# Designing a nanobody against a TRASH domain-containing protein

The target was a TRASH domain-containing protein from Bacillota; the sequence shown may be only one domain of it. The binder was a nanobody, a single antibody domain that usually meets its target through three loops, CDR1, CDR2 and CDR3. Residues are numbered straight along each chain as shown, not by an antibody scheme.

Target sequence: MKLQEVDSSTSYHSGYGAGSGEVIREEYKCPCGNGKVIYEKDDIPGFKETNIYSTCKECDEKFEFGRGTAKEKK

Starting nanobody: QVQLVESGGGSVQPGESLRLSCQASGRLSSFRTVAWYRQAPGKQRELVARINSELLILYGDSAWGRFTISRDNTRNTVYLQMTSLNVEDTAVYYCNGRMKRSPSSDIFRMYWGRGTQVTVSS

The two are predicted to dock like this:
């Protein structure tokens, strides 16, 4: 299923140690509507990571999340 | 499931030092990145420090020069050594871990501890 995007931003991280880079953040309404699904992509040397998680524990147990998407777990 | 449990918080006076520990219930080496974050009352959570599996470290602005993150995979523990503490360091400190969903994925699962309180007051 597709999720409703409710916010997005790009920020620049000034690194102390590893160096600087960009962080992209997108927020979506979770499937039950009581929380959010967060997509966060770091483009920082040594920390190039995509993180996707929910602030709703019930939805986190029921769904696997992609960028703006949710699939029921079996 | 993997759990992260912080300890070592407490009350100290300005200028003092404190060492926080975060113990993983599973293997710490499974986390690509481990970090400390903090949140003071009425403020947004902010990065304190991150350390990856190759021991590369990234500090937040507030921690630079005063705090040191380290990682001991054999003891399944992440540490935050804090020095020259001031009242602005008062916050709940959270341990965070990031683990790939699969070996070929660049998408991570994120795990959070419940936090440990640090209070700096005269």
């Amino acid at each position: 299923m597709k999720l409703q995007e409710v916010d997005s931003s790009t920020s620049y991280h000034s690194g102390y140690g590893a160096g600087s880079g960009e962080v992209i953040r997108e927020e979506y309404k979770c499937p039950c509507g009581n929380g959010k699904v967060i997509y966060e992509k770091d483009d920082i040397p040594g920390f190039k990571e995509t993180n996707i998680y929910s602030t709703c524990k019930e939805c986190d147990e029921k769904f696997e999340f992609g960028r703006g998407t949710a699939k029921e777990k079996k | 499931q993997v759990q992260l449990v912080e300890s070592g918080g407490g009350s100290v006076q300005p200028g003092e030092s404190l060492r926080l520990s975060c113990q993983a219930s599973g293997r710490l080496s499974s986390f690509r990145t481990v970090a400390w974050y903090r949140q003071a009352p009425g403020k947004q959570r902010e990065l304190v420090a991150r350390i990856n599996s190759e021991l590369l470290i990234l500090y937040g602005d507030s921690a630079w020069g005063r705090f040191t993150i380290s990682r001991d995979n054999t003891r399944n523990t992440v540490y935050l050594q804090m020095t020259s503490l001031n009242v602005e360091d008062t916050a709940v400190y959270y341990c965070n871990g990031r683990m790939k969903r699969s070996p070929s994925s660049d998408i991570f699962r994120m795990y959070w501890g419940r936090g440990t309180q640090v209070t700096v007051s005269s």

The model could not settle on how the starting design sat against the target, so its first contacts were unknown. Structures and outcomes alike were computed, not measured: each change in binding reflects how a structure prediction model rated that variant's interface. In each round, substitutions were made on the best design so far, and the result was compared with it.

## Round 1: L56I and L58A

Our model suggests that L56I together with L58A did not noticeably affect recognition of the target. The best design so far stayed as it was. Both positions lie in CDR2. L56I swapped one greasy side chain for another of similar size, while L58A trimmed a leucine down to a single methyl group. Neither the old nor the new version had a dependable placement, so no contacts could explain the result.

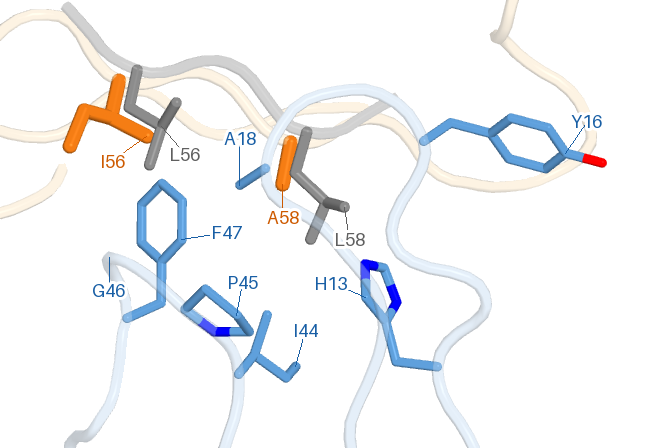
Close-up of L56I and L58A, with the old side chains in gray, the new ones in orange and target residues including Y16, A18, G46 and F47 in blue. Throughout, dashed lines are the polar contacts of just the one model drawn; the text counts only contacts that most of the models share.

## Round 2: R50Y and L58H

Against the target, the R50Y and L58H variant was predicted to perform worse than the best design so far, which was therefore kept. Both substitutions were again in CDR2. R50Y exchanged a long, positively charged side chain for an aromatic one, and L58H put a polar ring where a greasy leucine had been. With no reliable pose before or after, the reason stayed open.

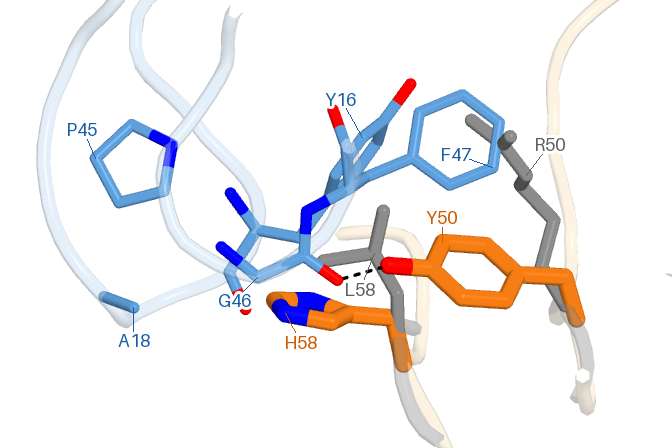
Close-up of R50Y and L58H, the old binder laid onto the new pose, with target residues including Y16, A18, G46 and F47.

## Round 3: I57W and M110P

In silico, the affinity of the variant with I57W and M110P improved greatly over the best design so far, and it took that place. I57 was in CDR2 and M110 in CDR3, and neither had a known contact beforehand. Now a placement emerged. W57 lay against the target's Y16 and G17, and its backbone paired with that of A18. P110 rested on the target's Y53. The broad aromatic surface of tryptophan probably suited Y16, but the two substitutions came together, so the gain cannot be divided between them.

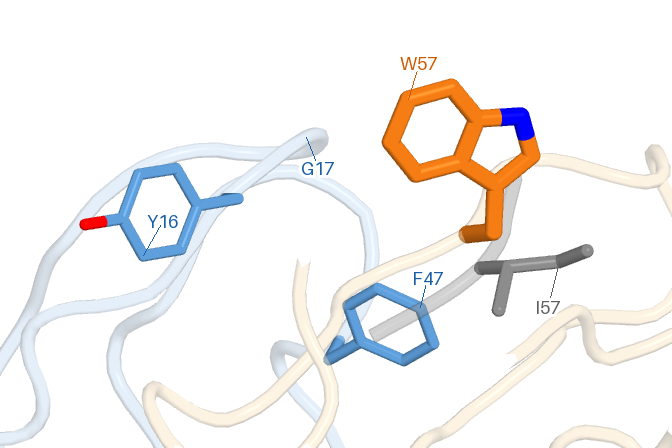
Close-up of I57W, with target residues Y16, G17 and F47.

## Round 4: R32E, R98N and F108Y

For R32E, R98N and F108Y, the binding call was a predicted improvement relative to the best design so far, and all three were carried forward. In CDR1, R32 had formed a salt bridge with the target's E49; E32 still touched E49 but had lost that attraction. In CDR3, R98 had bridged D42 and E49 and leaned on N51, whereas N98 only grazed E49 and N51. Y108 kept every contact of F108: its side chain lay on E49 and N51, and its backbone paired with T50 and I52. Elsewhere, the backbone of T33 gained a hydrogen bond to E49, P110 reached N51, and L58 let go of H13. On balance, these contacts do not explain the gain, since clear charge pairs were given up.

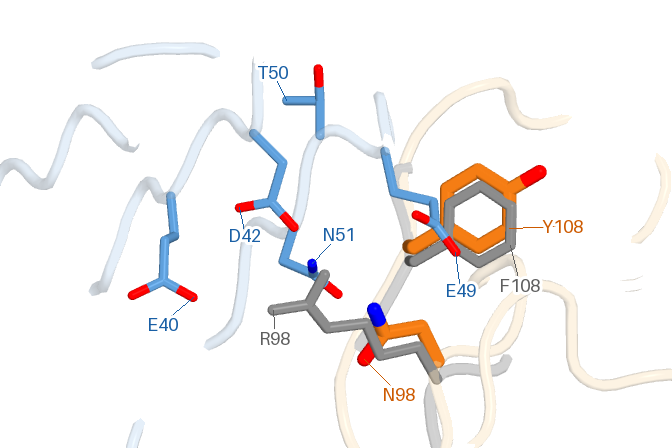
Close-up of R98N and F108Y, with target residues E40, D42, E49, T50 and N51.

## Round 5: E32H, I107F and R109K

So here's the deal with the E32H, I107F and R109K variant: the model had it binding the target worse, and the best design so far was kept. In CDR1, H32 stayed on E49 and added a side-chain hydrogen bond to the backbone of G46. In CDR3, F107 held I107's contacts with T50 and I52 and also reached G66. K109 preserved the salt bridge to D60 and the backbone hydrogen bond to N51, but lost touch with Y53. N98 gained a hydrogen bond to E49, while R101 came away from F65. The lost contacts with two aromatic target residues, Y53 and F65, may have outweighed the gains.

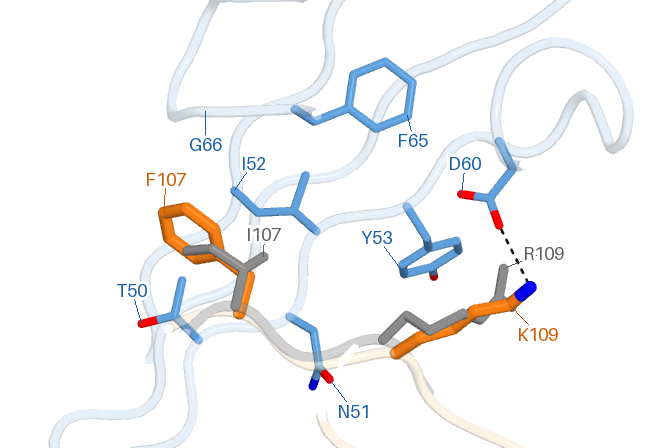
Close-up of I107F and R109K, with target residues including T50, I52, Y53, D60 and F65.

## Round 6: E32S, R101W and Y108R

Given E32S, R101W and Y108R, the model would expect binding that was far weaker, and the best design so far stood. The whole pose shifted. In CDR3, R101 had formed a salt bridge with the target's D60, hydrogen bonded to the backbones of I52 and D60, and lain on F65; W101 merely skimmed E64. R108 rested on T50 and I52 and hydrogen bonded to T50's backbone, but its own backbone now paired with F65. In CDR1, S32 had little hold on E49, and T33 traded its contact with F47 and its hydrogen bonds to E49 for contact with E49 and a hydrogen bond to N51. Y37 gained a hydrogen bond to E40. Tryptophan carries no charge to offer D60, which probably contributed.

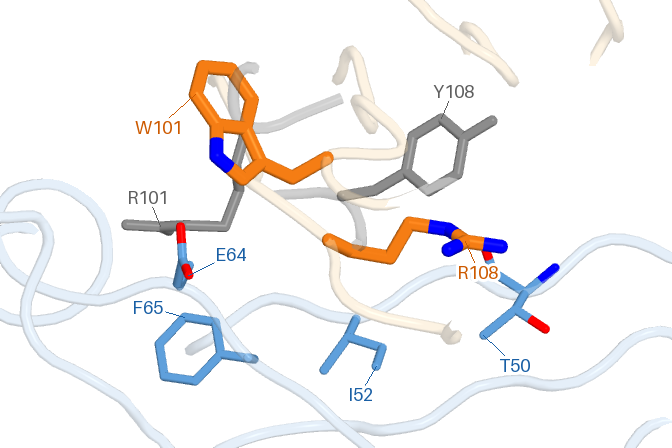
Close-up of R101W and Y108R, the old binder laid onto the new pose, with target residues T50, I52, E64 and F65.

## Round 7: M99K and S104D

Our model suggests that M99K with S104D made little difference to recognition of the target, and the best design so far was retained. Both positions are in CDR3, yet neither touched the target consistently before or after. M99K added a positive charge and S104D a negative one, and both probably faced away from the interface, where such changes would matter little.

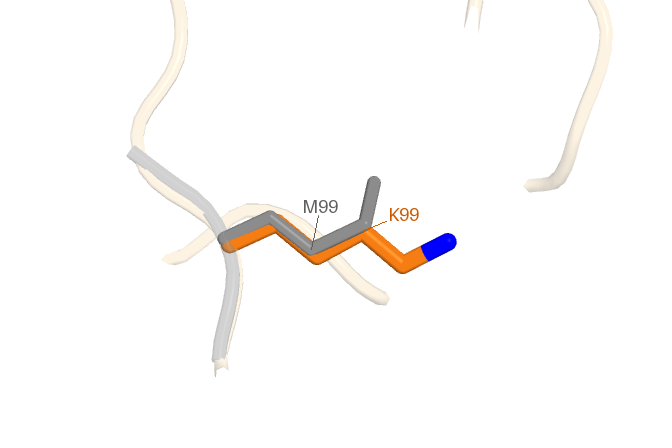
Close-up of M99K, with no target residue close enough to be drawn.

## Round 8: D106N, I107L and Y108D

Against the target, the D106N, I107L and Y108D variant was predicted to perform far worse than the best design so far, which remained in place. All three positions are neighbors in CDR3. D106 had only brushed T50, I107 had lain on T50 and I52, and Y108 had covered E49 and N51 while its backbone paired with T50 and I52. With the substitutions, no trustworthy placement remained. Aspartate is smaller than tyrosine and has no ring, so it probably had less to offer E49 and N51, though the other two changes may have contributed.

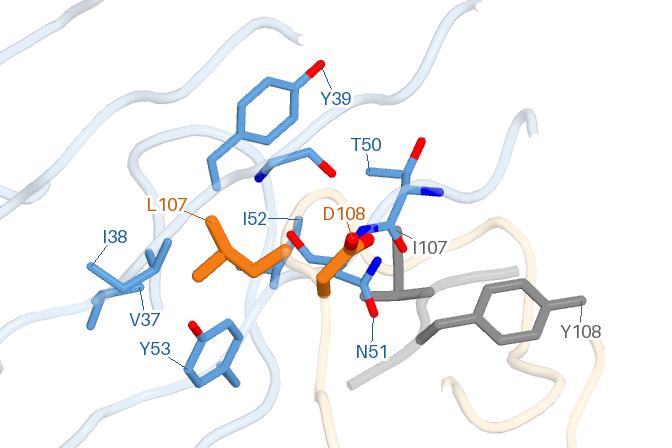
Close-up of I107L and Y108D, the variant laid onto the earlier design's pose, with target residues including E40, T50, N51, I52 and Y53.

## Round 9: R50S and Y108F

In silico, the affinity of the R50S and Y108F variant declined sharply relative to the best design so far, and neither substitution was kept. In CDR2, R50 had stretched along the target's F47. In CDR3, Y108 had its usual contacts with E49 and N51 and its backbone pairing with T50 and I52. The variant lost any clear pose. Serine is much shorter than arginine and probably left F47 less covered. Phenylalanine had served at position 108 before Round 4, though in a different background.

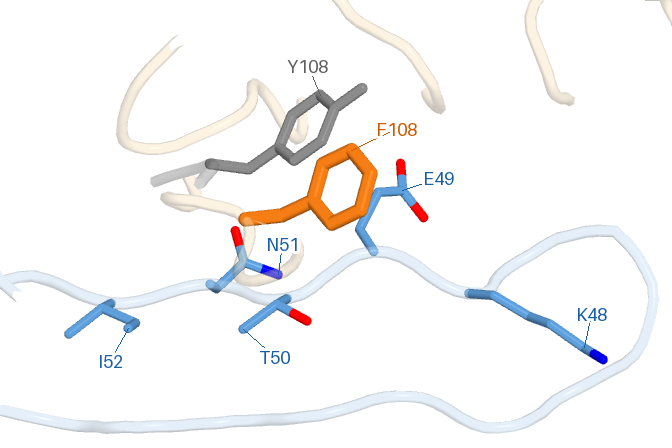
Close-up of Y108F, the variant laid onto the earlier design's pose, with target residues K48, E49, T50, N51 and I52.

## Round 10: W57I, N98R and Y108F

For W57I, N98R and Y108F, the binding call was predicted to be weakened relative to the best design so far, which was left unchanged. In CDR2, I57 kept the backbone pairing with A18 but lost W57's contacts with Y16 and G17. In CDR3, R98 formed salt bridges with E40, D42 and E49 and leaned on N51, and F108 kept all of Y108's contacts. L58 moved from Y16 to H13, T33 lost its backbone hydrogen bond to E49, and R109 left Y53. The smaller isoleucine probably covered Y16 less well, and the added charge pairs did not rescue the prediction.

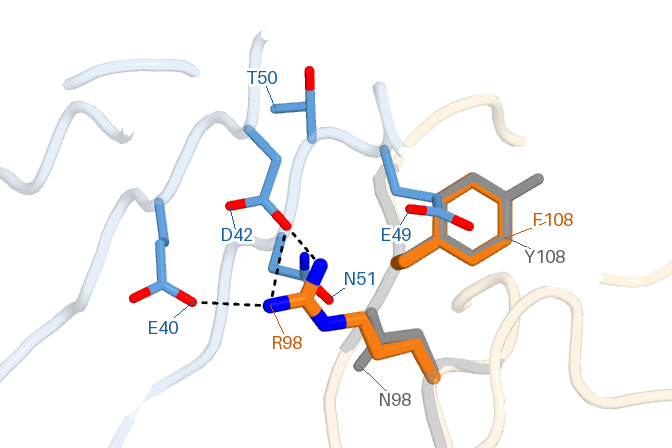
Close-up of N98R and Y108F, with target residues E40, D42, E49, T50 and N51.

## Round 11: E32S, R50E and Y108W

So here's the deal with the E32S, R50E and Y108W variant: it was predicted to bind the target far worse, so the best design so far carried on. E32 in CDR1 had touched E49, R50 in CDR2 had lain on F47, and Y108 in CDR3 had covered E49 and N51 alongside its backbone pairing. None of these contacts could be placed with confidence afterwards. Glutamate is shorter than arginine and negatively charged, so it was probably a poor stand-in against F47, but the three changes cannot be separated.

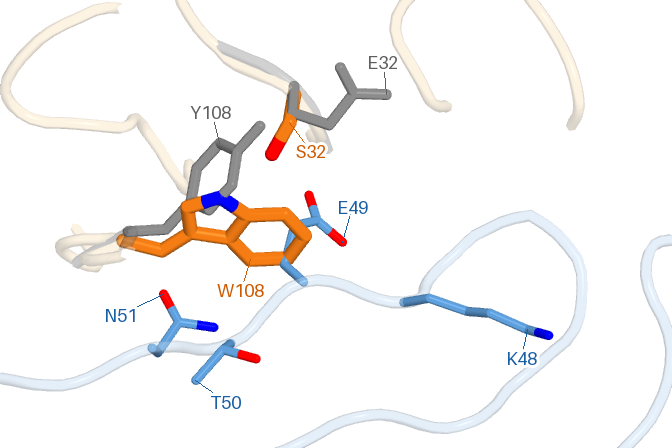
Close-up of E32S and Y108W, the variant laid onto the earlier design's pose, with target residues K48, E49, T50 and N51.

## Round 12: S30D, L56I and M99K

Given S30D, L56I and M99K, the model would expect binding that was improved, and this variant became the best design so far. Position 30 in CDR1 and position 99 in CDR3 had no lasting contact with the target, either before or after. In CDR2, L56 had rested on A18, while I56 rested on G46 instead. That is a small rearrangement between side chains of similar size and greasiness, and it does not clearly account for the gain, which belongs to the three together.

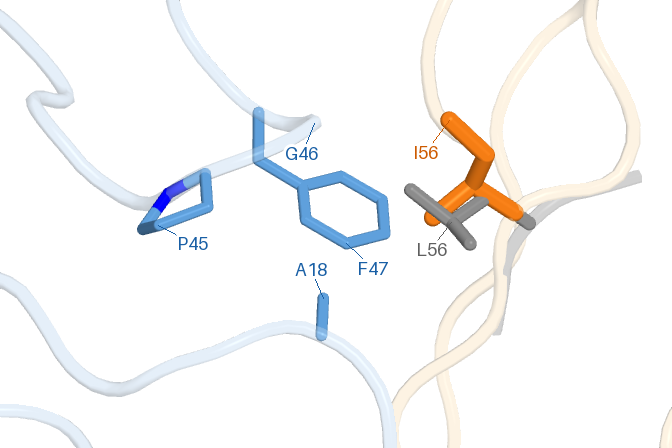
Close-up of L56I, with target residues A18, P45, G46 and F47.

## Round 13: L58P and Y108R

Our model suggests that L58P combined with Y108R severely hindered recognition of the target, and the best design so far was kept. In CDR2, L58 had nestled among G15, Y16, G17, A18 and F47. In CDR3, Y108 had lain on E49 and N51, with its backbone paired to T50 and I52. The variant had no dependable pose. Proline is smaller than leucine and probably filled that greasy contact less well, but Y108R may have done part of the damage.

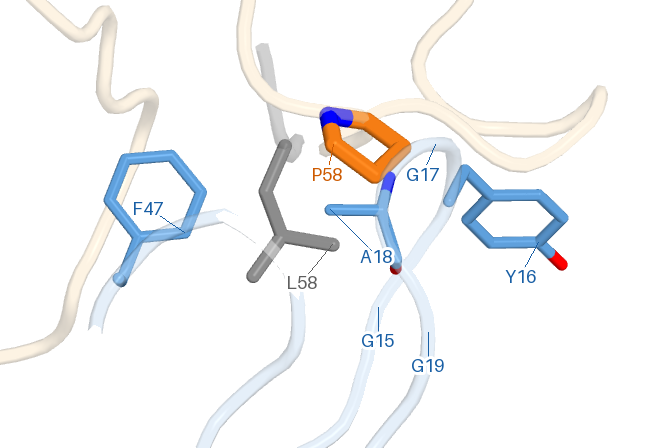
Close-up of L58P, the variant laid onto the earlier design's pose, with target residues including G15, Y16, G17, A18 and F47.

## Round 14: E32K, N52F and R101Y

Against the target, the E32K, N52F and R101Y variant was predicted to perform far worse than the best design so far, which held its place. E32 in CDR1 had sat against E49 despite their matching negative charges. N52 in CDR2 had used its side chain to hydrogen bond to the backbone of G46 while resting on F47. R101 in CDR3 had its salt bridge to D60, its contact with F65 and its hydrogen bonds to the backbones of I52 and D60, even with the like-charged K73 nearby. No clear placement survived. Phenylalanine's side chain cannot hydrogen bond and tyrosine has no positive charge for D60, so both losses probably hurt.

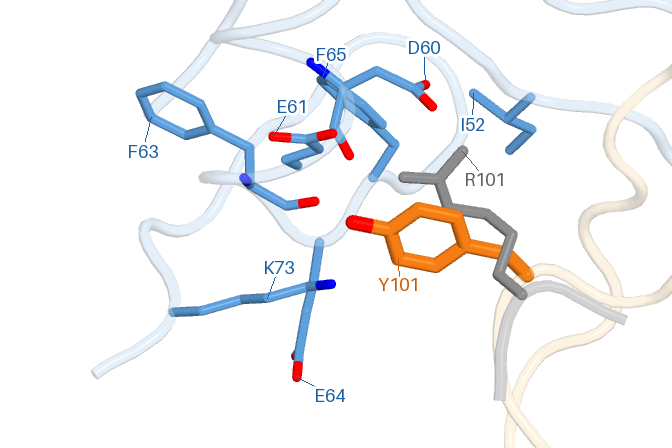
Close-up of R101Y, the variant laid onto the earlier design's pose, with target residues including I52, D60, F65 and K73.

## Round 15: R101H, I107H and Y108H

In silico, the affinity of the R101H, I107H and Y108H variant declined steeply relative to the best design so far, so none of the three was adopted. All sit in CDR3. R101 had held D60 and F65, I107 had lain on T50 and I52, and Y108 had joined side-chain contact with E49 and N51 to backbone pairing with T50 and I52. The model could no longer place the variant. Polar histidine was probably a poor match for I52 in place of greasy isoleucine, though any of the three may have been to blame.

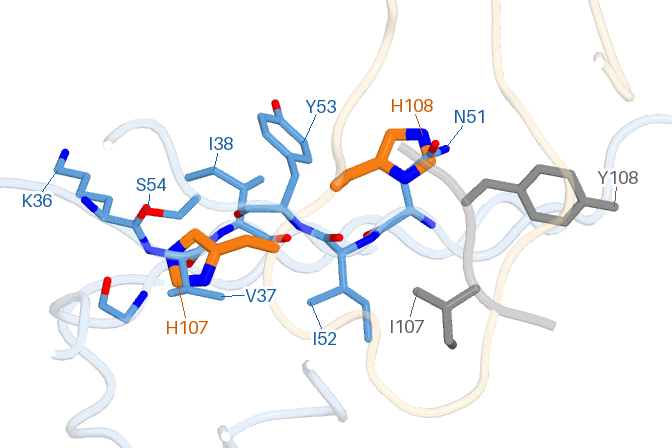
Close-up of I107H and Y108H, the variant laid onto the earlier design's pose, with target residues including N51, I52, Y53 and S54.

## Round 16: Y59I, R101K and Y108F

For Y59I, R101K and Y108F, the binding call was predicted to be much weakened relative to the best design so far, which went forward untouched. In CDR2, I59 kept Y59's backbone pairing with Y16. In CDR3, F108 again matched Y108's contacts. K101 kept the salt bridge to D60 and the hydrogen bond to I52's backbone, but lost the one to D60's backbone and the contact with F65. L58 drew away from Y16 and G17, while R50 gained a salt bridge with D42 and D61 a hydrogen bond to S14. Lysine lacks arginine's broad, flat end, which may explain the loss of F65, but the contacts do not fully explain so large a drop.

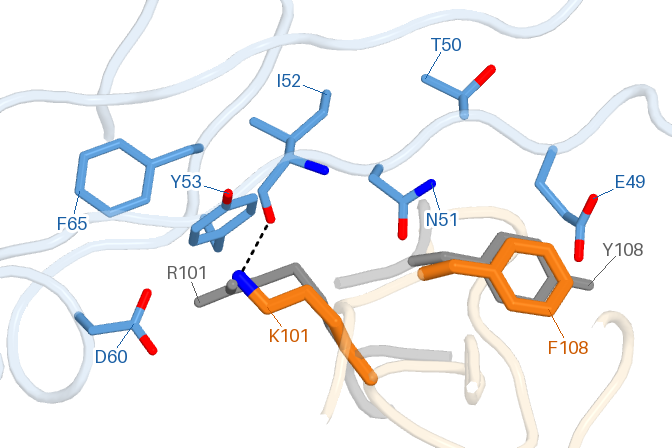
Close-up of R101K and Y108F, with target residues including E49, N51, I52, D60 and F65.

## Round 17: I56L, W57L and Y108V

So here's the deal with the I56L, W57L and Y108V variant: the model had it binding the target far worse, and the best design so far remained. In CDR2, L56 moved from G46 to A18 and F47, while L57 kept its backbone pairing with A18 but gave up Y16 and G17. In CDR3, V108 still touched E49 and N51, but its backbone paired only with T50, no longer with I52. L58 also left Y16 and G17, and R101 lost its hydrogen bond to D60's backbone. T33 gained contact with E49, and R50 gained salt bridges with D42 and E49. Leucine has no aromatic ring to set against Y16, which was probably part of the problem.

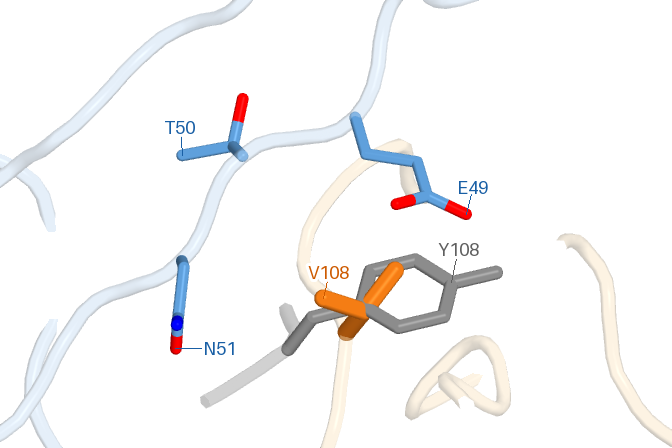
Close-up of Y108V, with target residues E49, T50 and N51.

## Round 18: N52S and P110I

Given N52S and P110I, the model would expect binding that was greatly diminished, and the best design so far was not replaced. In CDR2, N52 had hydrogen bonded through its side chain to G46's backbone and rested on F47. In CDR3, P110 had lain on N51 and Y53. Neither replacement could be placed reliably. Serine is polar too, but shorter, and may not have reached G46; the share owed to P110I is unknown.

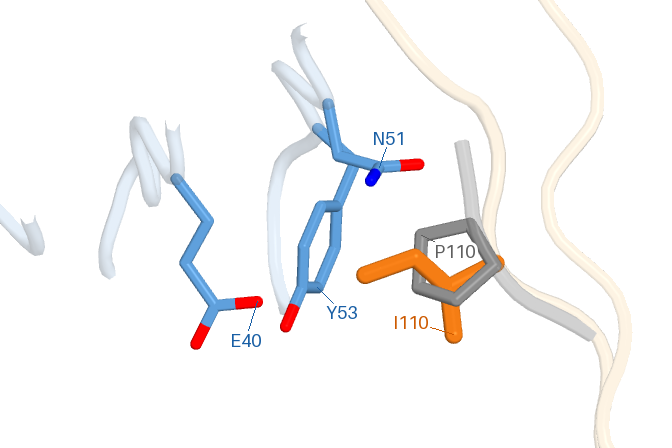
Close-up of P110I, the variant laid onto the earlier design's pose, with target residues E40, N51 and Y53.

## The best design overall

The best design overall was the one from Round 12, predicted to bind far better than the starting nanobody. It carried S30D, R32E, L56I, I57W, R98N, M99K, F108Y and M110P.

Final nanobody: QVQLVESGGGSVQPGESLRLSCQASGRLSDFETVAWYRQAPGKQRELVARINSELIWLYGDSAWGRFTISRDNTRNTVYLQMTSLNVEDTAVYYCNGNKKRSPSSDIYRPYWGRGTQVTVSS

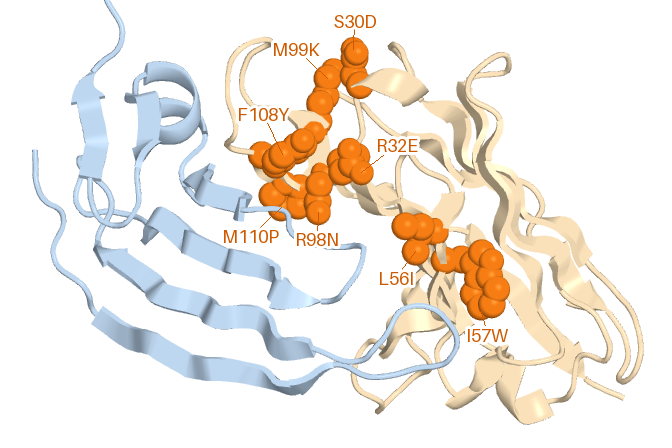
The whole final complex, with the target in pale blue, the binder in pale orange and the side chains that differ from the start shown as orange spheres.

## What this target wants from a binder

The predictions favor a binder that grips two neighboring regions of the target: the loop around G15 to A18, together with G46 and F47, and the strand from T50 to Y53, with E49, D60 and F65 beside it.

CDR2 serves the first region. Position 57 favors a large aromatic side chain: W57 covered Y16 and G17, and both isoleucine and leucine lost those contacts in variants predicted to be weaker. Position 58 appears to want a greasy side chain of leucine's size, and position 50 a long one that can lie along F47. Position 52 seems to need a polar side chain long enough to reach G46's backbone. At position 56, isoleucine and leucine both made contact, so the choice looks less critical.

CDR3 serves the second region. Arginine is favored at position 101, where it meets D60 and F65; tryptophan, tyrosine, histidine and even lysine all appeared in variants that were predicted to be far weaker. Position 107 favors isoleucine against T50 and I52, and position 109 favors arginine, which reaches both D60 and Y53. Proline at 110 arrived with the largest gain, but shared it with W57. At position 108, an aromatic side chain beside E49 and N51 goes with backbone pairing to the strand. Tyrosine is the safest choice, although phenylalanine made the same contacts and was never tested alone.

Some cautions remain. Adding positive charge near E49 and D42 looks tempting, yet the arginines at 32 and 98 gave way to E32 and N98 in a variant predicted to be better, and restoring R98 alongside other changes did not help. Positions 30, 99 and 104 made no lasting contact and seem tolerant. Nearly every round combined substitutions, so these preferences are best read as leads to test one at a time, and whether any of these designs truly binds is still unknown.